A minibinder against a Seleniivibrio response regulator receiver domain

The surface we are looking at belongs to a response regulator receiver domain-containing protein from Seleniivibrio. The binder covered parts of two helices and their neighboring loops, where methionines and leucines mix with polar and charged side chains.

Here is the target: MRKRVLLIDDEEYFRSSVKIALKREGIQVTDEQDGTDGMRNIMLSMSTGDLYDLIILDIMMPGLTGIDILEFILQNELDIPVIVVTGYMDYDLRFFCSNIKRIKVMEKPFSHDMLVSEVLSMLSGGANER

And here is the starting binder, our first working design: SEEKKRKLRELLEKLDALRAEFDEKVPGITEEERKEFVRKGIEIVDEVAAVEPERVRRVLEVFRAVKAENIETVNVPAFFHSLSKIIKYNIKN

A model of the two together, with the target as the first chain:
């Protein structure tokens, strides 16, 4: 089955570049430019039962923030790997890193190859305990 | 706060009662009956939002809007299950 990734980030070039790179790996990507639309997609996927296989998430976005989305993931006990991409100061993330099973934080800047590698690693079924 | 937790426990009981009513009606439920359960669920979402801080309330407002805007296709068991988890989480935290 083709893996489905939700990408939520307000930077158009970042979204376009990551979407292209992941599509080359055979991954279906849905991208949203703000947290409210990203959250709506998560909520709709819960209704259908067809959850995303991974979420790539910026923290600072218009609408709902990445923090709001992380909290929703915890509230609903969604077992979806999350990659948080952030500029610099992510001091509010300690709680989420302790309580979400499969979460990684990647501080910008990083190469798209590094992000793709992390996505593929997390999609391989949670062998992160190695 | 203890008063918020007490209110949330009352709302969880209200939701559990609503879930039981739904389960009794599922054989042969009409679309109008199903939508009425969605509306009652939305009322509970609003009551939860009323006792939560703004950050949580903002998310619940999106949650209610998604259910209201998609009332024709809302999966009621999935909706009530998610709402139950949200209430339980906020009782514990």
């Amino acid at each position: 089955m083709r893996k489905r990734v939700l990408l939520i980030d307000d930077e158009e070039y970042f979204r376009s570049s990551v979407k292209i790179a992941l599509k080359r790996e055979g991954i279906q990507v849905t991208d949203e430019q703000d947290g409210t639309d990203g959250m709506r997609n998560i909520m709709l996927s819960m209704s259908t039962g067809d959850l995303y296989d991974l979420i790539i998430l910026d923290i600072m976005m218009p609408g709902l923030t990445g923090i709001d989305i992380l909290e929703f993931i915890l509230q609903n006990e969604l077992d979806i790997p999350v990659i948080v991409v952030t500029g610099y100061m992510d001091y509010d993330l300690r709680f989420f890193c302790s309580n979400i099973k499969r979460i990684k934080v990647m501080e910008k800047p990083f190469s798209h190859d590094m992000l793709v590698s992390e996505v593929l690693s997390m999609l391989s079924g949670g062998a992160n305990e190695r | 706060s203890e008063e918020k937790k007490r209110k949330l426990r009352e709302l969880l009981e209200k939701l559990d009662a609503l879930r039981a009513e739904f389960d009794e009606k599922v054989p042969g439920i009409t679309e109008e009956e199903r939508k009425e359960f969605v509306r009652k669920g939305i009322e509970i979402v609003d009551e939860v939002a009323a006792v939560e801080p703004e950050r949580v309330r903002r998310v619940l407002e999106v949650f209610r809007a998604v259910k209201a805007e998609n009332i024709e296709t809302v999966n009621v068991p999935a909706f009530f299950h998610s709402l139950s988890k949200i209430i339980k989480y906020n009782i514990k935290n």

All the structures and binding outcomes you will meet were computed, and none was measured.

1. We began with V62F + V66W, in the binder's third helix. Both valines touched target Met43, and Val66 also reached Arg40 and Leu44. Through these edits, predicted affinity fell steeply. No reliable complex emerged; two aromatic rings were probably too bulky here.

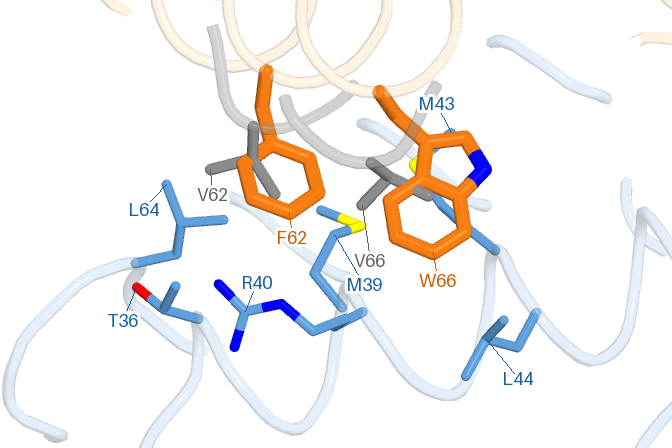
V62F + V66W near target Met39, Arg40, Met43 and Leu44, with old side chains gray, new ones orange and target residues blue. Throughout, dashed lines are the polar contacts of just the one model drawn; only those that persist from model to model count as bonds in the text.

2. Next came E69R + A78P. Binder Glu69 formed a salt bridge with target Arg40, while Ala78, in the fourth helix, had no lasting contact. With both edits present, the predicted hold loosened drastically. The binder could not be placed with confidence. Arginine may have repelled Arg40, or proline may have disturbed the helix.

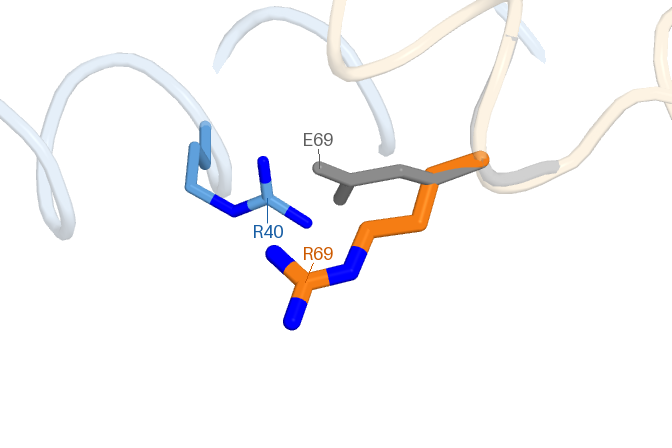
E69R by target Arg40, with the variant overlaid on the earlier design's pose.

3. In V62L + N90H, the outgoing valine touched target Met43 and the asparagine grazed target Gln75. According to the model, binding increased, and this became the working design. Leu62 spread across target Met39, Arg40 and Met43, while His90 hydrogen-bonded to Gln75. Leucine's longer nonpolar reach plausibly helped, though either edit could have contributed.

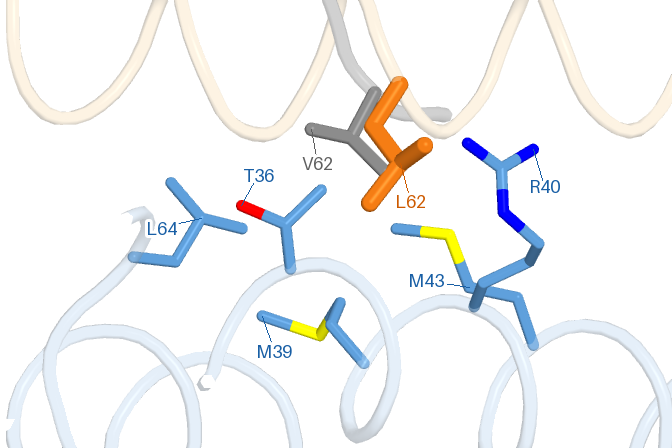
V62L among target Thr36, Met39, Arg40 and Met43.

4. Then came V66L + I86F. Binder Val66 rested against target Met43 and Leu44, and Ile86 brushed target Phe72, Gln75 and Asn76. Introducing the pair brought a severe decline in predicted binding. With no trustworthy pose to inspect, we could only suspect that leucine's fork or phenylalanine's ring fitted poorly.

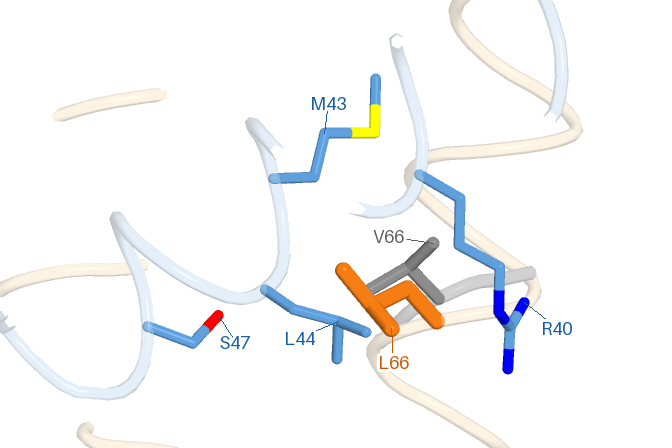
V66L near target Arg40, Met43, Leu44 and Ser47.

5. F63M + E69D replaced a ring lying against target Met43 and Phe72, and shortened the acid paired with target Arg40. This variant was predicted to bind about as tightly as the working design, which we kept. Binder Met63 still touched Met43, but Asp69 lost the salt bridge. That bridge therefore seemed dispensable, at least in this combination.

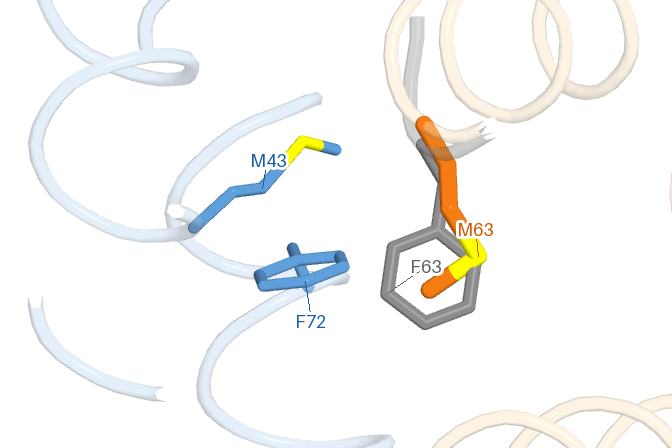
F63M beside target Met43 and Phe72.

6. K67L + K88E removed two binder lysines: Lys67 hydrogen-bonded to target Ser47, and Lys88 had no regular partner. Predicted affinity stood above that of the working design, so both edits were carried forward. Leu67 only skimmed Ser47, and Glu88 stayed unengaged. Elsewhere, binder Asn75 gained a backbone-to-backbone hydrogen bond with Ser47, Asn70 met target Leu44 and Val66 regained Arg40, while Val59 lost several contacts. The benefit may have come from the binder settling differently.

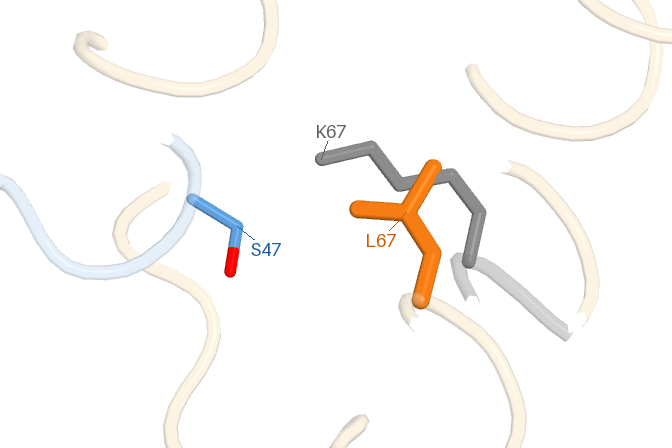
K67L next to target Ser47.

7. I86Y + Y89H changed the fourth helix, where Ile86 leaned on target Asn76 and Tyr89 on target Gln75. With these edits, predicted affinity fell. Yet binder Tyr86 touched both Gln75 and Asn76, and His89 kept Gln75, so the contacts did not explain the loss.

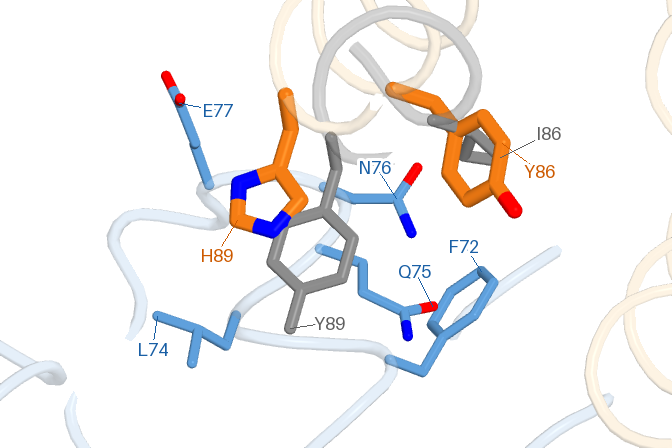
I86Y + Y89H around target Gln75, Asn76 and Glu77.

8. In V59S + K85R, the valine lay against target Phe72, and the lysine touched target Asn76 and formed a salt bridge with Glu77. With both changed, the predicted hold stayed much the same, and the working design remained. Binder Ser59 made only glancing contacts. Arg85 kept the bridge and hydrogen-bonded to Asn76's backbone, suggesting that either positive side chain could serve.

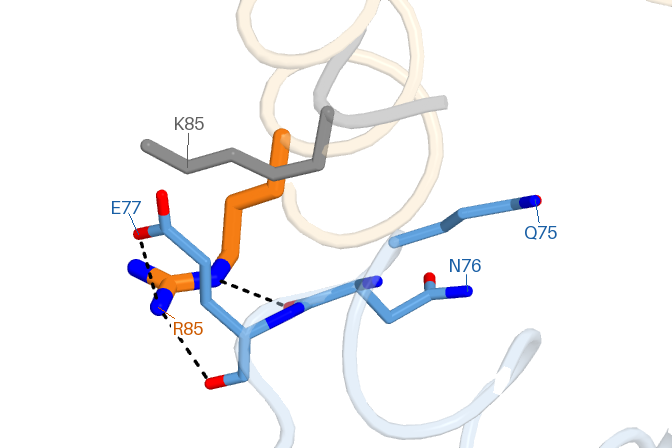
K85R beside target Gln75, Asn76 and Glu77.

9. V74I + S82H enlarged two binder residues with faint contacts: Val74, in a loop, with target Ser47, and Ser82 with target Met46 and Asn76. The model indicated increased binding, and we had a new working design. Ile74 now sat against Ser47, and both His82 and binder Phe63 against Met46. The larger side chains probably filled spare room, though their contributions were not separated.

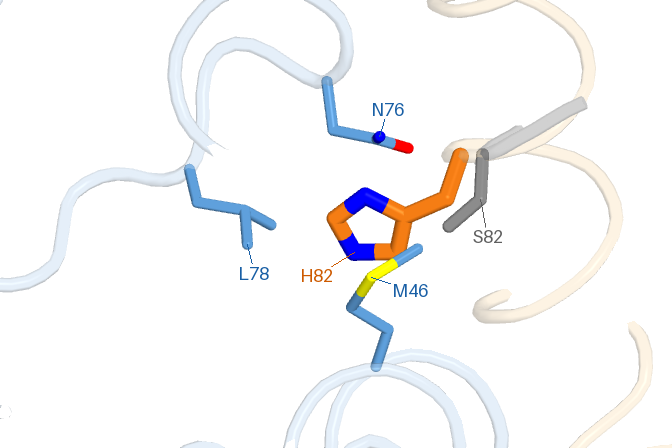
S82H near target Met46, Asn76 and Leu78.

10. L62M + V66A returned us to the third helix. Binder Leu62 covered target Thr36, Met39, Arg40 and Met43, and Val66 covered Arg40, Met43 and Leu44. The pair produced a sharp decline in predicted binding. Met62 merely grazed Thr36, and Ala66 only brushed Arg40 and Leu44. Both had let go of Met43, which likely hollowed out the interface.

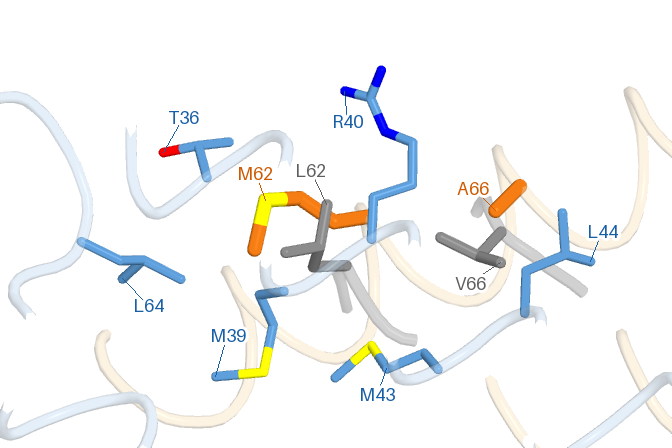
L62M + V66A facing target Thr36, Arg40, Met43 and Leu44.

11. E69K + F79M altered the acid bridging to target Arg40 and a ring in slight contact with target Ser47. This variant was predicted to bind far less tightly than the working design. No dependable pose appeared. Since aspartate had been tolerated at binder position 69, repulsion from Arg40 seemed likelier than simple loss of the bridge, although F79M may also have hurt.

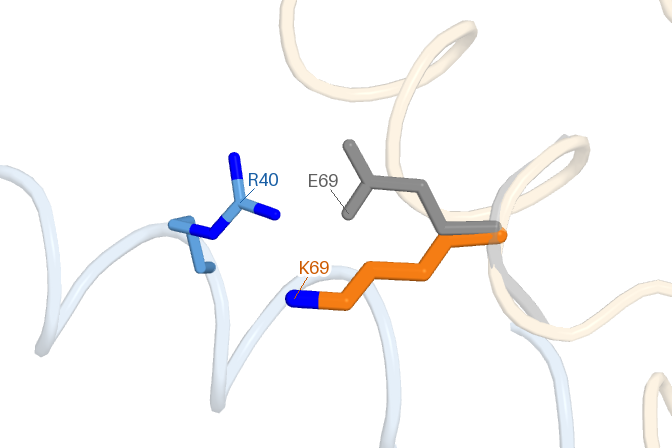
E69K by target Arg40, with the variant superimposed on the earlier design's pose.

12. For F63H + H90S, binder Phe63 started against target Met43 and Met46, with His90 just reaching target Gln75. Predicted affinity stood far below that of the working design. His63 retained only Met43, and Ser90 had no persistent contact. Methionine had been acceptable at position 63, so histidine's polarity may have suited this greasy patch poorly, with H90S possibly sharing the blame.

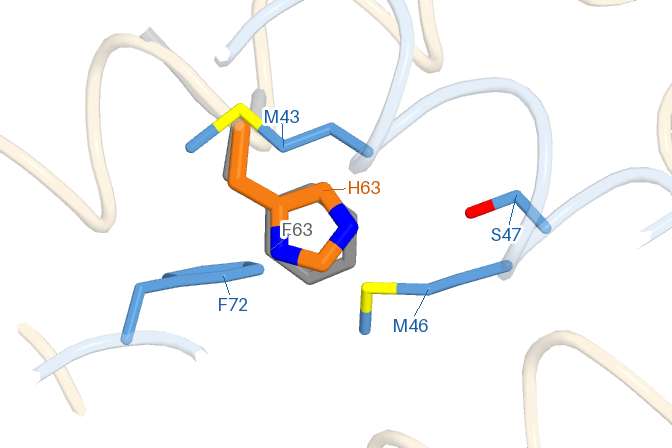
F63H near target Met43, Met46, Ser47 and Phe72.

13. A78R + F79W enlarged neighboring binder residues. Ala78 lightly touched target Met46, Ser47 and Gly49, and Phe79 skimmed Ser47. Through this change, predicted affinity dropped steeply. Arg78 lay against Gly49, while Trp79 still hardly reached Ser47. Crowding near the end of the target helix was possible, but the contacts gave no clear explanation.

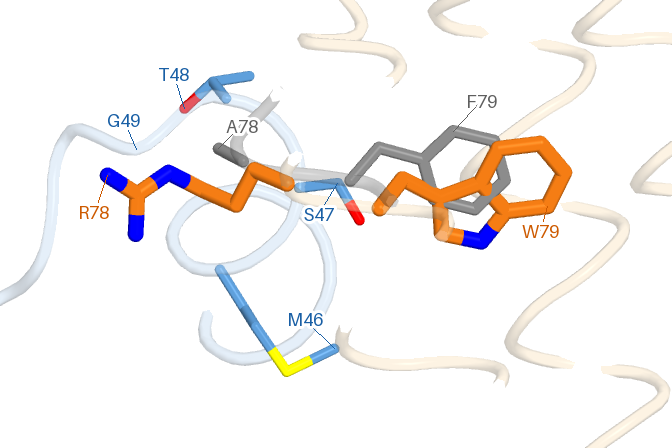
A78R + F79W beside target Met46, Ser47, Thr48 and Gly49.

14. L67K + A78E restored a lysine where Leu67 grazed target Ser47, and put an acid where Ala78 brushed target Met46, Ser47 and Gly49. With these present, the predicted hold loosened. Lys67 recovered its hydrogen bond, and Glu78 made only faint contacts. Despite gains elsewhere, binder Phe63, Val66 and Asn70 lost target Met46, Arg40 and Leu44, respectively. This partly reversed the rearrangement in variant 6, hinting that position 67 influenced how the binder sat.

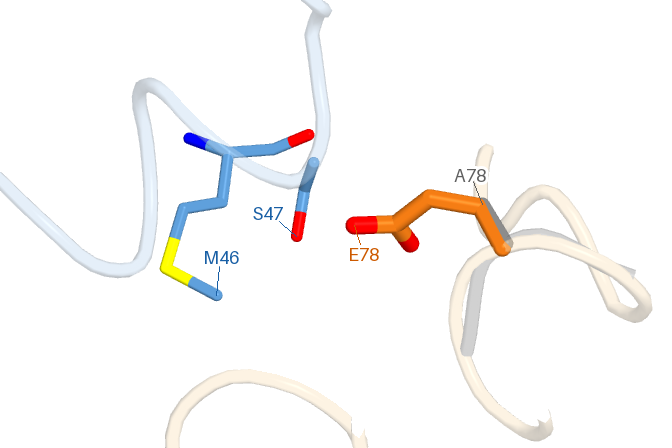
A78E near target Met46 and Ser47, with the old binder overlaid on the new pose.

15. In V66M + H82L, the valine touched target Arg40, Met43 and Leu44, and the histidine touched target Met46. According to the model, binding was essentially unaffected, and the working design stayed. Both replacements kept those partners. Methionine's flexible, unbranched chain may have adapted to binder position 66, while position 82 apparently needed bulk more than histidine's particular chemistry.

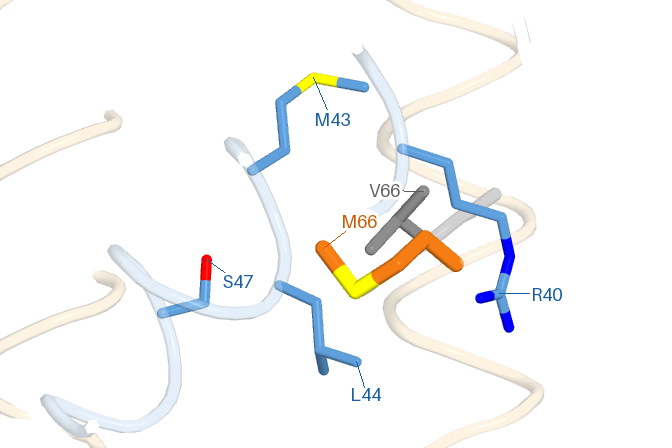
V66M among target Arg40, Met43, Leu44 and Ser47.

16. L62V + I74V restored two original valines. Binder Leu62 spanned target Thr36, Met39, Arg40 and Met43, and Ile74 rested on target Ser47. The result was a large decline in predicted binding. Val62 reached only Met43, Val74 scarcely met Ser47, and binder Phe63 lost target Met46. The shorter side chains probably left too much surface uncovered.

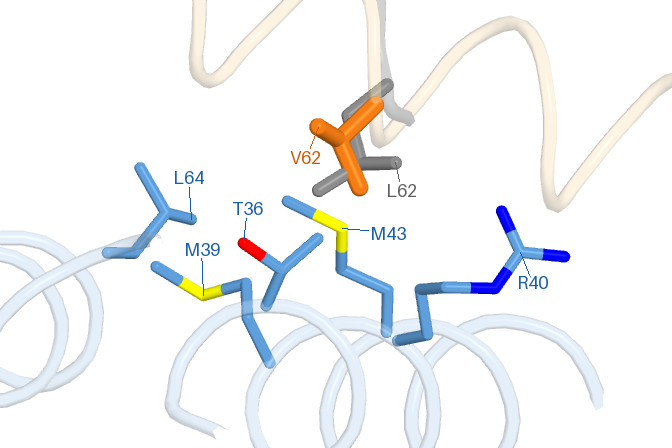
L62V facing target Thr36, Met39, Arg40 and Met43.

The best design overall was variant 9, carrying V62L + K67L + V74I + S82H + K88E + N90H. Its interface was modelled with confidence, and its predicted binding was far better than the starting binder's.

Here is its sequence: SEEKKRKLRELLEKLDALRAEFDEKVPGITEEERKEFVRKGIEIVDEVAAVEPERVRRVLELFRAVLAENIETINVPAFFHHLSKIIEYHIKN

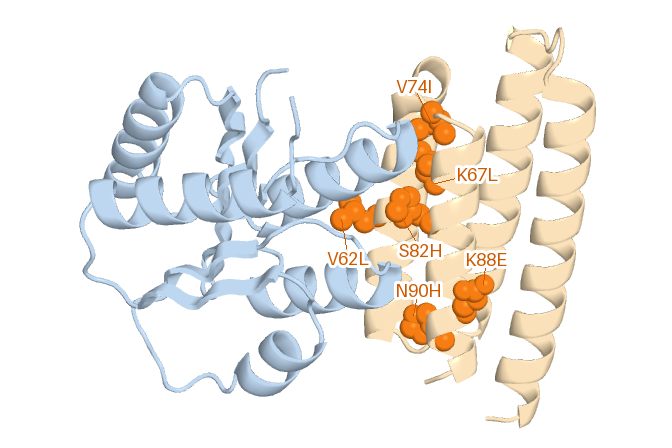
The whole final complex, with the target pale blue, the binder pale orange and side chains that differ from the start as orange spheres.

So what did this target want? Bearing in mind that the edits came in pairs, the predictions favored nonpolar cover over target Met43 and its neighbors: leucine at binder position 62, phenylalanine or methionine at 63, and valine or methionine at 66. They also favored leucine at 67, isoleucine at 74 against target Ser47, and histidine or leucine at 82 against Met46. At the polar edges, they supported an acid at 69 near target Arg40, a positive side chain at 85 facing Glu77, and keeping Ile86 and Tyr89 against Asn76 and Gln75.

The predictions argued against positive charge at binder position 69, aromatic bulk at 62, 66 or 86, and histidine at 63. Variants that shrank 62 or 66, or replaced Ala78 or Phe79, also fared poorly. What the models favored most consistently was a close fit of medium-sized nonpolar side chains along the target's methionine-rich helix.